# A nanobody against Naegleria enhancer of rudimentary homolog

The starting design is a 121-residue nanobody that sits against the strands of its target, enhancer of rudimentary homolog from Naegleria. All structures and all calls on binding here are computed, not measured.

Target sequence: MSKGHSILLVQFEKSAQSRTYFDYESVSEMADGVCKLFERSLKKINSSKSKVQYSVADLHDWIDRLTDITCLTFKDAAYIPHDRDWIKKTVYNHLKKTVEKANKSNNNNN

Starting nanobody: QVQLVESGGGLVQAGGSLRLSCAASGFISSIIITHWYRQAPGKEREWVAAITTRGGYTHYADSVKGRFTISRDNAKNTVYLQMNSLKPEDTAVYYCNVLRFTSRPPGEQYWGQGTQVTVSA

Folding the sequences together gives this model.
């Protein structure tokens, strides 16, 4: 129940004013949230499109450019901090699962 | 810097109730999580409850579920712990702790000085 509640702490730019945080119900929702934050940044570049295409490498490069990113997950009576590398792995696994589900739904053999 | 002041402790008979307060001042806009801990004499500090500032998510130790309620008054920057059906085992110094998001990951923790709760049989 209380397991897996996650707080994503992000500083987007050098300015301290760019610090914010997001609450998520689970690690899976946090991973999706990171992807959506990146997708939103891509939409600013490609303002005429409602959907964007990207690779995991694009996402990881974007995460590396963030001034700061940390995820806190609630486990065993504490919020446990997870660093940038853990977040990159977590979102990679999330995207991998998403692609695998989409391929199976379309009966597509990649 | 954040200052935390706990209040509301005291002596109460078993079955009674108390409401603890944790008032925060200073750089409070970046507080993301508030916890209550307690420590009985000769025992390790024990986590009791937590509340997130923005999302209102609450968490409780099994030993207090159903009896304690954590809540937040955003206008007063104060977190409360409503303690009902108190037992002698709840006797402890209760501490407020906050995590503040700063440039130093995962943030900085601040502690209050504690408030004594004594539950007599």
């Amino acid at each position: 129940m209380s397991k897996g509640h996650s707080i994503l702490l992000v500083q987007f730019e050098k300015s301290a004013q760019s610090r914010t945080y997001f609450d998520y119900e689970s690690v899976s929702e946090m991973a999706d949230g990171v992807c959506k934050l990146f997708e939103r940044s891509l939409k600013k570049i490609n303002s005429s499109k409602s959907k964007v295409q990207y690779s995991v490498a694009d996402l990881h490069d974007w995460i590396d450019r963030l001034t700061d990113i940390t995820c806190l997950t609630f486990k065993d009576a504490a919020y446990i901090p997870h660093d940038r590398d853990w977040i990159k792995k977590t979102v990679y696994n999330h995207l991998k699962k998403t692609v695998e589900k989409a391929n199976k739904s379309n009966n597509n053999n990649n | 810097q954040v200052q935390l002041v706990e209040s509301g402790g005291g002596l109460v008979q078993a079955g009674g109730s108390l409401r603890l307060s944790c008032a925060a001042s200073g750089f409070i806009s970046s507080i993301i999580i508030t916890h209550w801990y307690r420590q009985a004499p000769g025992k390790e500090r024990e986590w009791v409850a937590a509340i997130t500032t923005r999302g209102g998510y609450t968490h409780y130790a099994d030993s207090v579920k159903g009896r304690f309620t954590i809540s937040r008054d955003n206008a007063k920057n104060t977190v409360y712990l409503q303690m009902n059906s108190l037992k002698p085992e709840d006797t402890a110094v209760y501490y407020c702790n906050v995590l503040r998001f700063t440039s130093r990951p995962p943030g900085e923790q601040y502690w209050g000085q504690g408030t004594q709760v004594t539950v007599s049989a």

Numbering is sequential along each chain, with no antibody scheme. In CDR1, Ile32 and Ile33 cover target Ile7, Leu9, Tyr21 and Tyr79. CDR2 hydrogen-bonds to target Tyr21, Asp23, Glu25 and Tyr79. In CDR3, Phe101 lies against target Leu9, Arg19 and Thr20, while framework Trp47 rests on target Phe74 and Ala77.

Mutations are always in the nanobody. Each variant is built on the running best and compared with it.

## Histidine 59 to isoleucine

His59, in CDR2, contacts target Ser2 and Phe74 and both packs against and hydrogen-bonds to Tyr79. With isoleucine, predicted binding drops sharply. No reliable pose emerges, perhaps because a branched hydrocarbon supplies neither the ring nor its polar nitrogens.

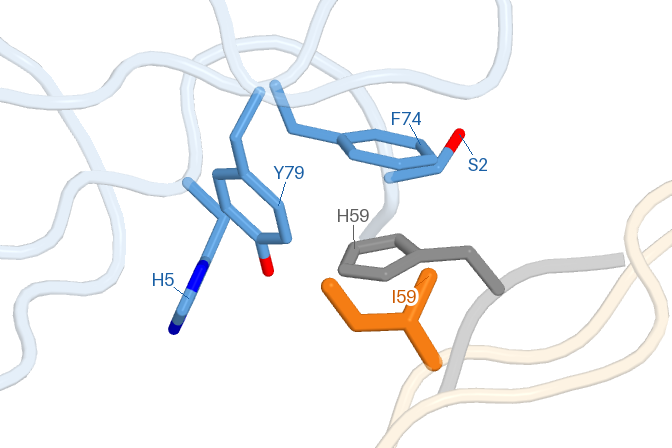
Histidine 59 to isoleucine near target Ser2, Phe74 and Tyr79, with the old side chain gray, the new one orange and target residues blue. Each close-up shows one of several predicted models, with close polar atoms joined by dashes; a bond that most other predictions lack is treated as absent in the text.

## Histidine 59 to threonine

This variant puts a small polar residue in the same spot, beside target Phe74 and Tyr79. The computed call is weaker binding than the running best. The pose is again uncertain; threonine can hydrogen-bond but is probably too short to stand in for histidine.

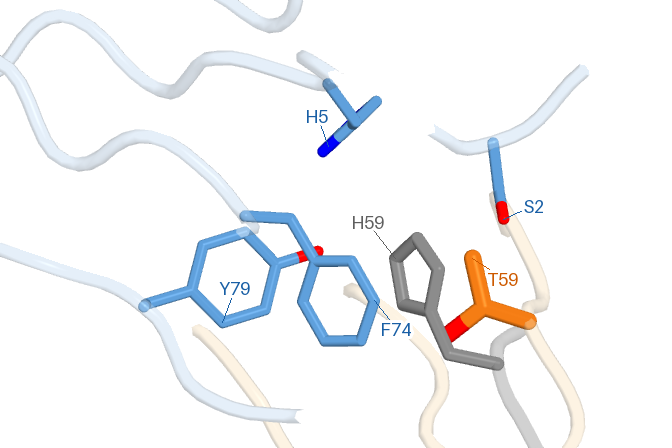
Histidine 59 to threonine near target Ser2, Phe74 and Tyr79.

## Arginine 54 to serine, phenylalanine 101 to arginine, threonine 102 to leucine

Arg54, in CDR2, lies on target Tyr21 and hydrogen-bonds to its backbone. Phe101 covers target Leu9, Arg19 and Thr20, and Thr102 grazes Arg19. What this variant does to modelled binding is reduce it. It has no dependable pose. Shortening residue 54 and placing a positive charge beside target Arg19 are both plausible costs.

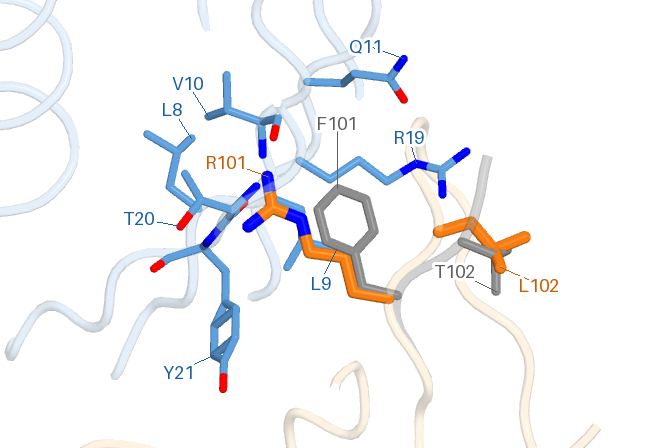
Phenylalanine 101 to arginine and threonine 102 to leucine, overlaid on the earlier pose near target Leu9, Arg19 and Thr20.

## Tyrosine 57 to lysine

Tyr57, in CDR2, rests against target His5 and Glu25 and hydrogen-bonds to the latter. The mutation boosts predicted affinity, and Lys57 is carried forward. Lysine keeps the His5 contact and forms a salt bridge with Glu25. That charge pairing seems to outweigh two lost contacts, from Gly55 to target Asp23 and from His59 to target Ser2.

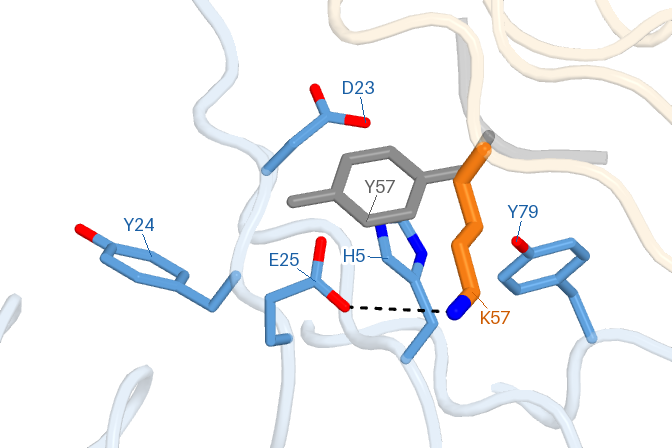
Tyrosine 57 to lysine near target His5, Asp23 and Glu25.

## Threonine 53 to isoleucine, leucine 99 to isoleucine, phenylalanine 101 to proline

Thr53 in CDR2 and Leu99 in CDR3 only brush target Tyr21 and Leu72, respectively. Phe101 now contacts target Val10 as well as Leu9, Arg19 and Thr20. Note that this trio greatly weakens predicted affinity. No clear pose results. Proline removes the aromatic ring and constrains the backbone, though the other mutations may share the blame.

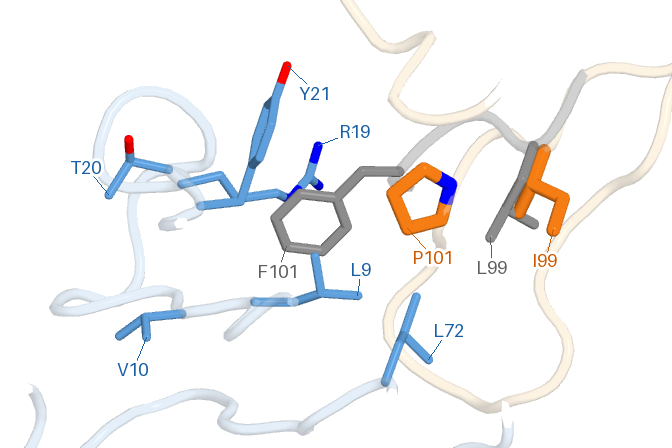
Phenylalanine 101 to proline and leucine 99 to isoleucine, overlaid on the earlier pose near target Leu9, Arg19 and Leu72.

## Threonine 53 to serine, arginine 54 to tyrosine, phenylalanine 101 to leucine

Thr53 skims target Tyr21, Arg54 hydrogen-bonds to that residue's side chain and backbone, and Phe101 fills the patch by target Leu9. With all three replaced, binding falls steeply in the model. The placement is unreliable. Two substantial contact residues change at once, so their effects cannot be separated.

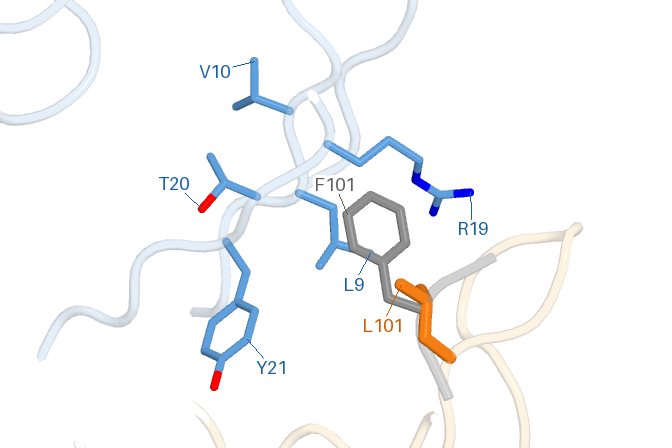
Phenylalanine 101 to leucine near target Leu9, Arg19 and Thr20.

## Threonine 52 to isoleucine, leucine 99 to tyrosine, proline 105 to methionine

All three original contacts are light: Thr52 in CDR2 with target His5, Ile7, Asp23 and Tyr79, Leu99 with target Leu72, and Pro105 in CDR3 with target Thr70. The predicted verdict is much weaker binding.

Tyr99 now packs against Leu72, and Met105 against target Leu9, Asp68 and Thr70. However, Lys57 leaves target His5, and His59 loses its Phe74 contact and Tyr79 hydrogen bond. The added bulk may unsettle the fit elsewhere.

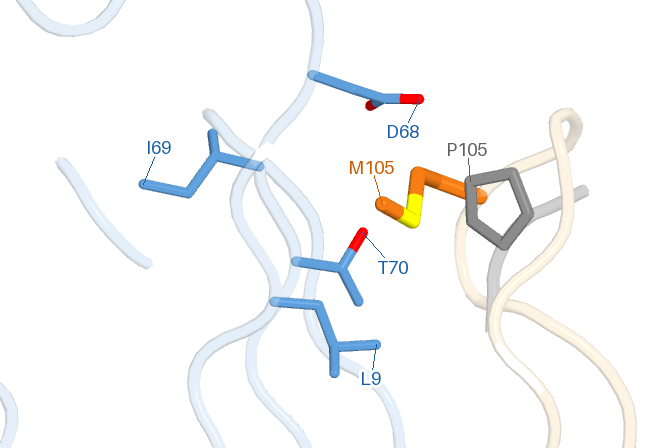
Proline 105 to methionine near target Leu9, Asp68 and Thr70.

## Phenylalanine 101 to leucine

Here Phe101, which spans target Leu9, Val10, Arg19 and Thr20, changes alone. The effect on computed binding is a large reduction. Leucine keeps only the Leu9 contact, and the nanobody's Ile32 loses its own. In this version of the loop, the smaller side chain apparently underfills the patch.

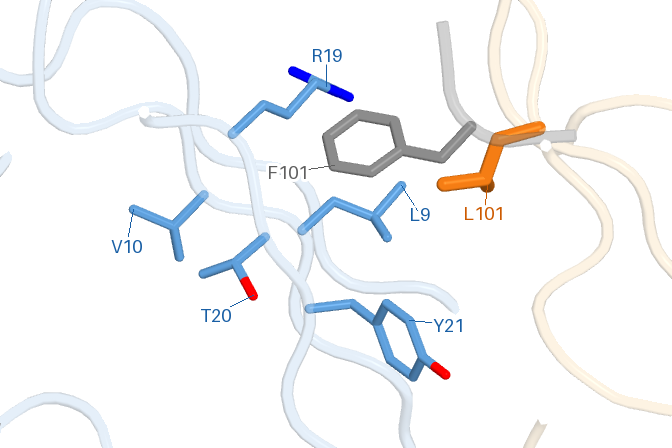
Phenylalanine 101 to leucine near target Leu9, Val10, Arg19 and Thr20.

## Histidine 59 to threonine, with Lys57 present

In the running best, His59 contacts target Phe74 and Tyr79 and hydrogen-bonds to the latter. The mutation severely compromises predicted affinity. Thr59 merely grazes target Ser2, while Ile32 trades target Leu9 for Ile7 and Lys57 leaves target His5. New contacts from the nanobody's His35 and Tyr37 do not appear to make up for threonine's short reach.

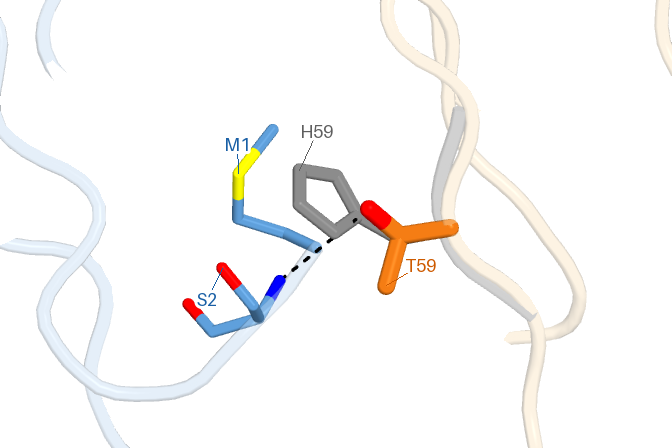
Histidine 59 to threonine near target Met1 and Ser2, with the earlier nanobody overlaid on the new pose.

## Serine 30 to asparagine, lysine 57 to tyrosine, phenylalanine 101 to leucine

Ser30, in CDR1, has no steady target contact. Lys57 pairs with target Glu25, and Phe101 covers the Leu9 patch. This combination leaves predicted affinity far weaker.

Asn30 finds no lasting partner, and Tyr57 swaps the salt bridge for a hydrogen bond. Leu101 reaches target Leu9, Arg19, Thr20 and Tyr21, and Thr102's backbone bonds to Arg19. The result fits the earlier single mutations at 57 and 101.

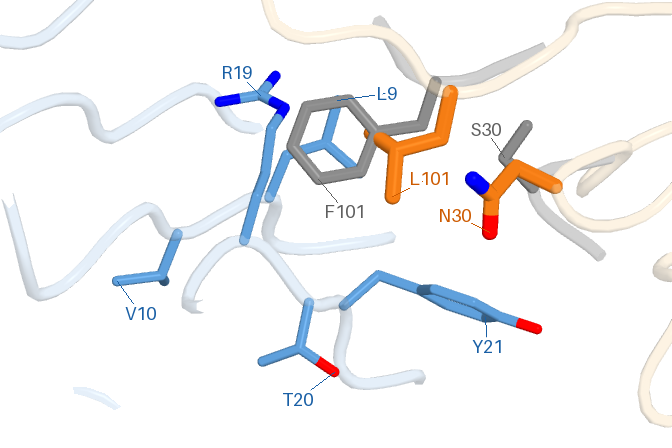
Phenylalanine 101 to leucine and serine 30 to asparagine, shown with target Leu9, Arg19, Thr20 and Tyr21.

## Proline 105 to threonine

Pro105 makes only glancing contact with target Thr70. With threonine there, modelled binding drops heavily. The pose becomes uncertain. So slight a contact does not explain the loss; proline's rigidity may help shape this version of CDR3.

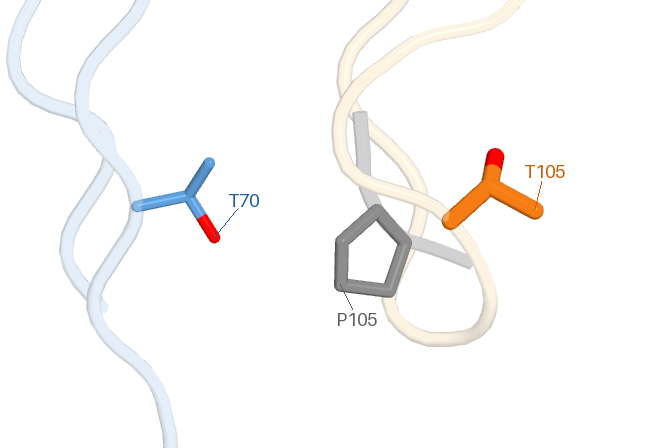
Proline 105 to threonine near target Thr70.

## Isoleucine 32 to valine, arginine 54 to aspartate, histidine 59 to aspartate

Ile32 packs against target Leu9 and Tyr21, Arg54 bonds to Tyr21, and His59 sits on target Phe74 and Tyr79. Binding is predicted to be far weaker than for the running best. No trustworthy pose is found. All three side chains shrink, and the aspartates may be repelled by target Asp23 and Glu25.

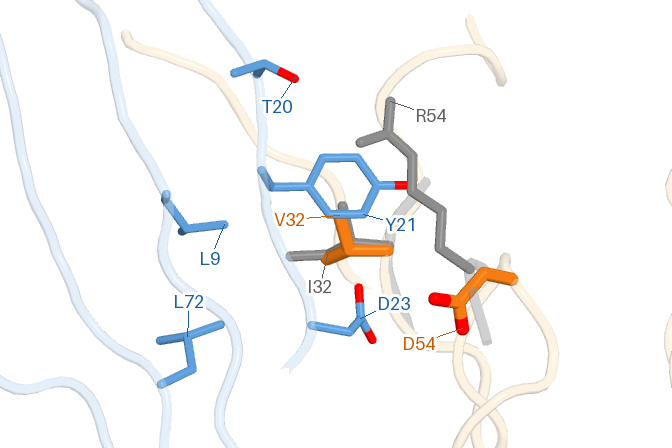
Isoleucine 32 to valine and arginine 54 to aspartate, overlaid on the earlier pose near target Leu9, Tyr21 and Asp23.

## Threonine 52 to isoleucine, arginine 54 to lysine, lysine 57 to arginine

Thr52 lightly touches target Asp23 and its neighbors, Arg54 holds target Tyr21, and Lys57 pairs with target Glu25. What these mutations do to predicted binding is cut it sharply.

Arg57 forms salt bridges with both Asp23 and Glu25, but Ile52 puts hydrocarbon against Asp23. Lys54 bonds to Tyr21 only through its own backbone, and His59 leaves target Phe74 and Tyr79. An extra charge pair seems insufficient to offset those changes.

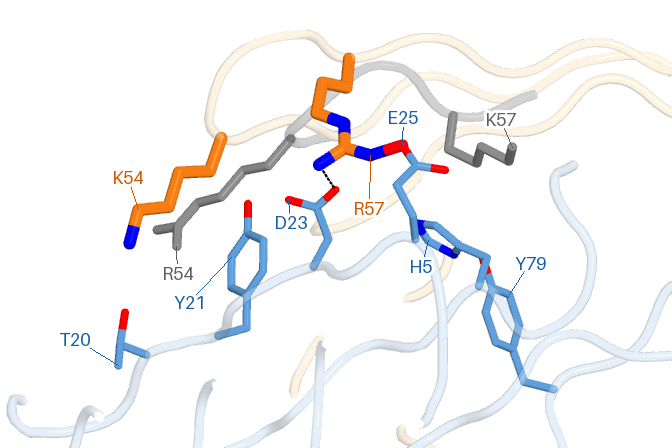
Arginine 54 to lysine and lysine 57 to arginine near target Tyr21, Asp23 and Glu25.

## Isoleucine 33 to phenylalanine, threonine 52 to tyrosine, leucine 99 to methionine

Ile33 rests on target Ile7 and Tyr79, while Thr52 and Leu99 make only light contacts. The mutations badly compromise expected affinity.

Phe33 keeps the same partners, Tyr52 meets target Tyr21, and Met99 meets target Leu72. The nanobody shifts, however, and Tyr21 loses both its contact with Ile32 and the bond from Arg54 to its backbone. Two new rings may crowd the interface.

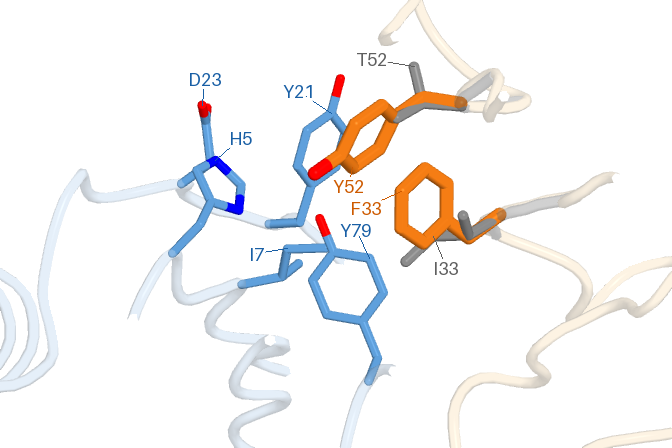
Isoleucine 33 to phenylalanine and threonine 52 to tyrosine near target Ile7, Tyr21 and Tyr79, with the earlier nanobody overlaid on the new pose.

## Threonine 52 to glutamine, arginine 54 to lysine, phenylalanine 101 to tyrosine

Thr52 sits loosely by target Asp23, Arg54 bonds to target Tyr21, and Phe101 covers the Leu9 patch. Note that these changes, two of them conservative, greatly weaken computed affinity. The model settles on no firm pose. Lysine keeps arginine's charge but lacks its forked hydrogen-bonding group, which is one possible cause.

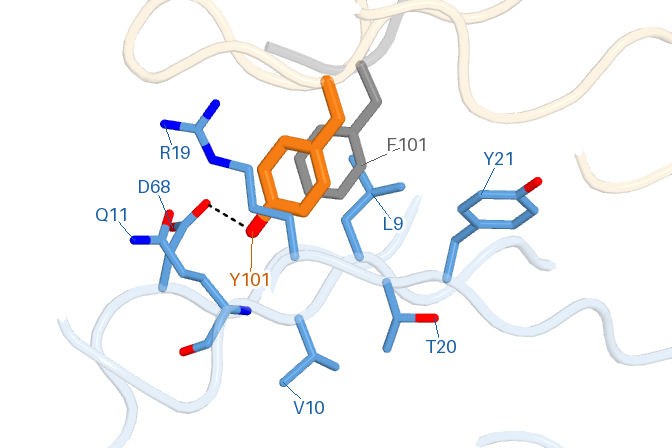
Phenylalanine 101 to tyrosine near target Leu9, Arg19 and Thr20.

## Phenylalanine 101 to leucine, threonine 102 to glycine, proline 105 to threonine

Phe101 spans target Leu9, Val10, Arg19 and Thr20, while Thr102 and Pro105 graze target Arg19 and Thr70, respectively. With all three replaced, predicted binding rises, and this variant becomes the running best.

Leu101 lies on target Arg19, Thr20 and Tyr21, Gly102's backbone bonds to Arg19, and Thr105 brushes it. In CDR1, Ile33 loses its packing and Ile32 moves from target Leu9 to Ile7. His35 gains target Phe74 and a hydrogen bond to Tyr79.

Leu101 and Thr105 each fared badly alone, so the gain belongs to the combination. Glycine's flexibility may let the loop settle into a shape that suits them.

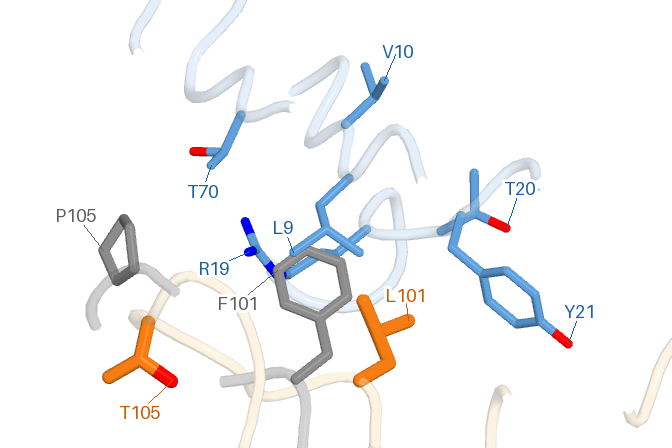
Phenylalanine 101 to leucine and proline 105 to threonine near target Arg19, Thr20, Tyr21 and Thr70.

## Arginine 54 to serine, leucine 101 to arginine, glutamine 109 to aspartate

Arg54 now hydrogen-bonds to target Thr20 and Tyr21, Leu101 lies along Arg19 to Tyr21, and Gln109 in CDR3 skims target Tyr79. The computed call is much weaker binding. As in the earlier variant with Ser54 and Arg101, the pose is unresolved. Lost hydrogen bonds and repulsion from target Arg19 are again plausible reasons.

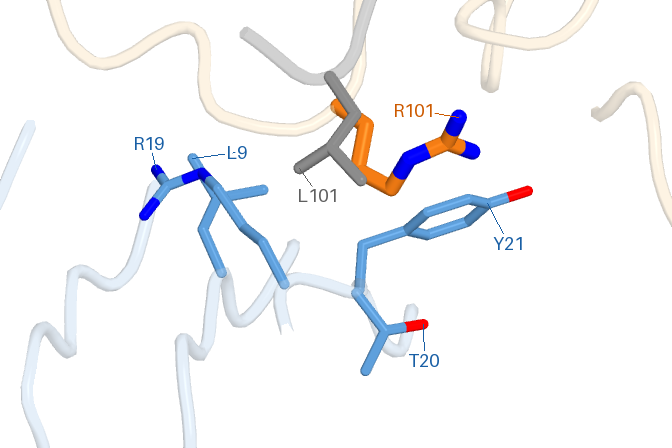
Leucine 101 to arginine, overlaid on the earlier pose near target Arg19, Thr20 and Tyr21.

## Glycine 55 to serine, serine 103 to glutamate, glycine 107 to alanine

Gly55, in CDR2, has no steady partner, while Ser103 and Gly107 in CDR3 brush target Arg19 and Leu9, respectively. What this variant does to predicted binding is improve it, and all three mutations are kept.

Ser55 and Glu103 make no lasting contact, and Ala107 only grazes target Leu9 and Leu72. Elsewhere, Pro106 gains a backbone bond to target Arg19 and packs against Thr70, Lys57 packs against target Glu25, and Leu101 leaves Tyr21. The benefit looks indirect, possibly because replacing two glycines steadies the loops.

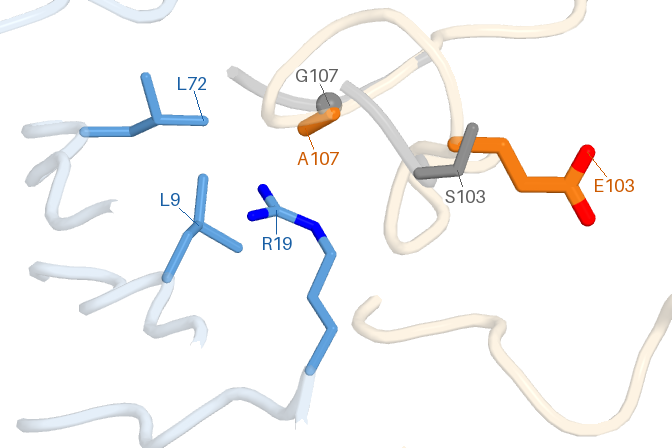
Glycine 107 to alanine and serine 103 to glutamate, shown with target Leu9, Arg19 and Leu72.

## The resulting design

That variant is the best overall, with a confidently modelled interface and far better predicted binding than the start. Its new residues are Ser55, Lys57, Leu101, Gly102, Glu103, Thr105 and Ala107.

Final sequence: QVQLVESGGGLVQAGGSLRLSCAASGFISSIIITHWYRQAPGKEREWVAAITTRSGKTHYADSVKGRFTISRDNAKNTVYLQMNSLKPEDTAVYYCNVLRLGERTPAEQYWGQGTQVTVSA

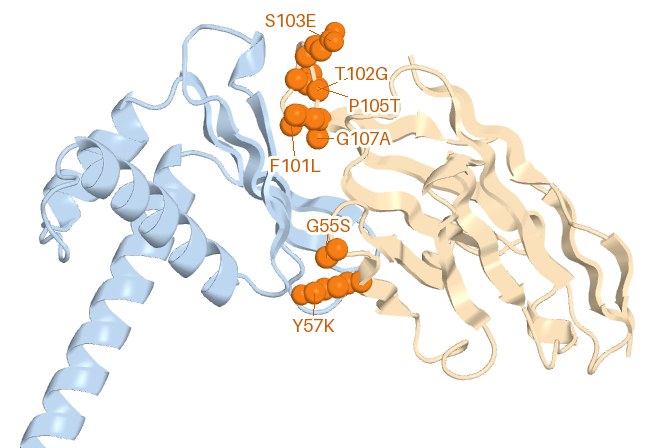
The whole complex, with the target pale blue, the nanobody pale orange and side chains that differ from the start as orange spheres.

## What this target wants from a binder

Along target Arg19 to Tyr21, the predictions favor arginine at nanobody position 54, a hydrophobic side chain at 101, and backbone hydrogen bonds from 102 and 106. Leucine at 101 is favored only together with Gly102 and Thr105. Every variant that replaces Arg54 does worse, though none changes it alone.

Beside target Glu25, they favor lysine over tyrosine at 57 and histidine over isoleucine or threonine at 59. In the final model, His59 bonds to Glu25 and contacts target Met1.

The target's nonpolar surface calls for hydrophobic or aromatic partners. Ile32 covers target Ile7 and Tyr21, while His35, Trp47 and Leu99 share target Leu72, Phe74 and Tyr79. His35 and Tyr37 add hydrogen bonds to target Tyr79 and the Ala77 backbone.

On evidence from combined mutations, the predictions argue against larger residues at 52 and 99, arginine or proline at 101, and acidic residues at 54 and 59. CDR3 mutations are best judged together, since one that hurts alone can belong to a better loop.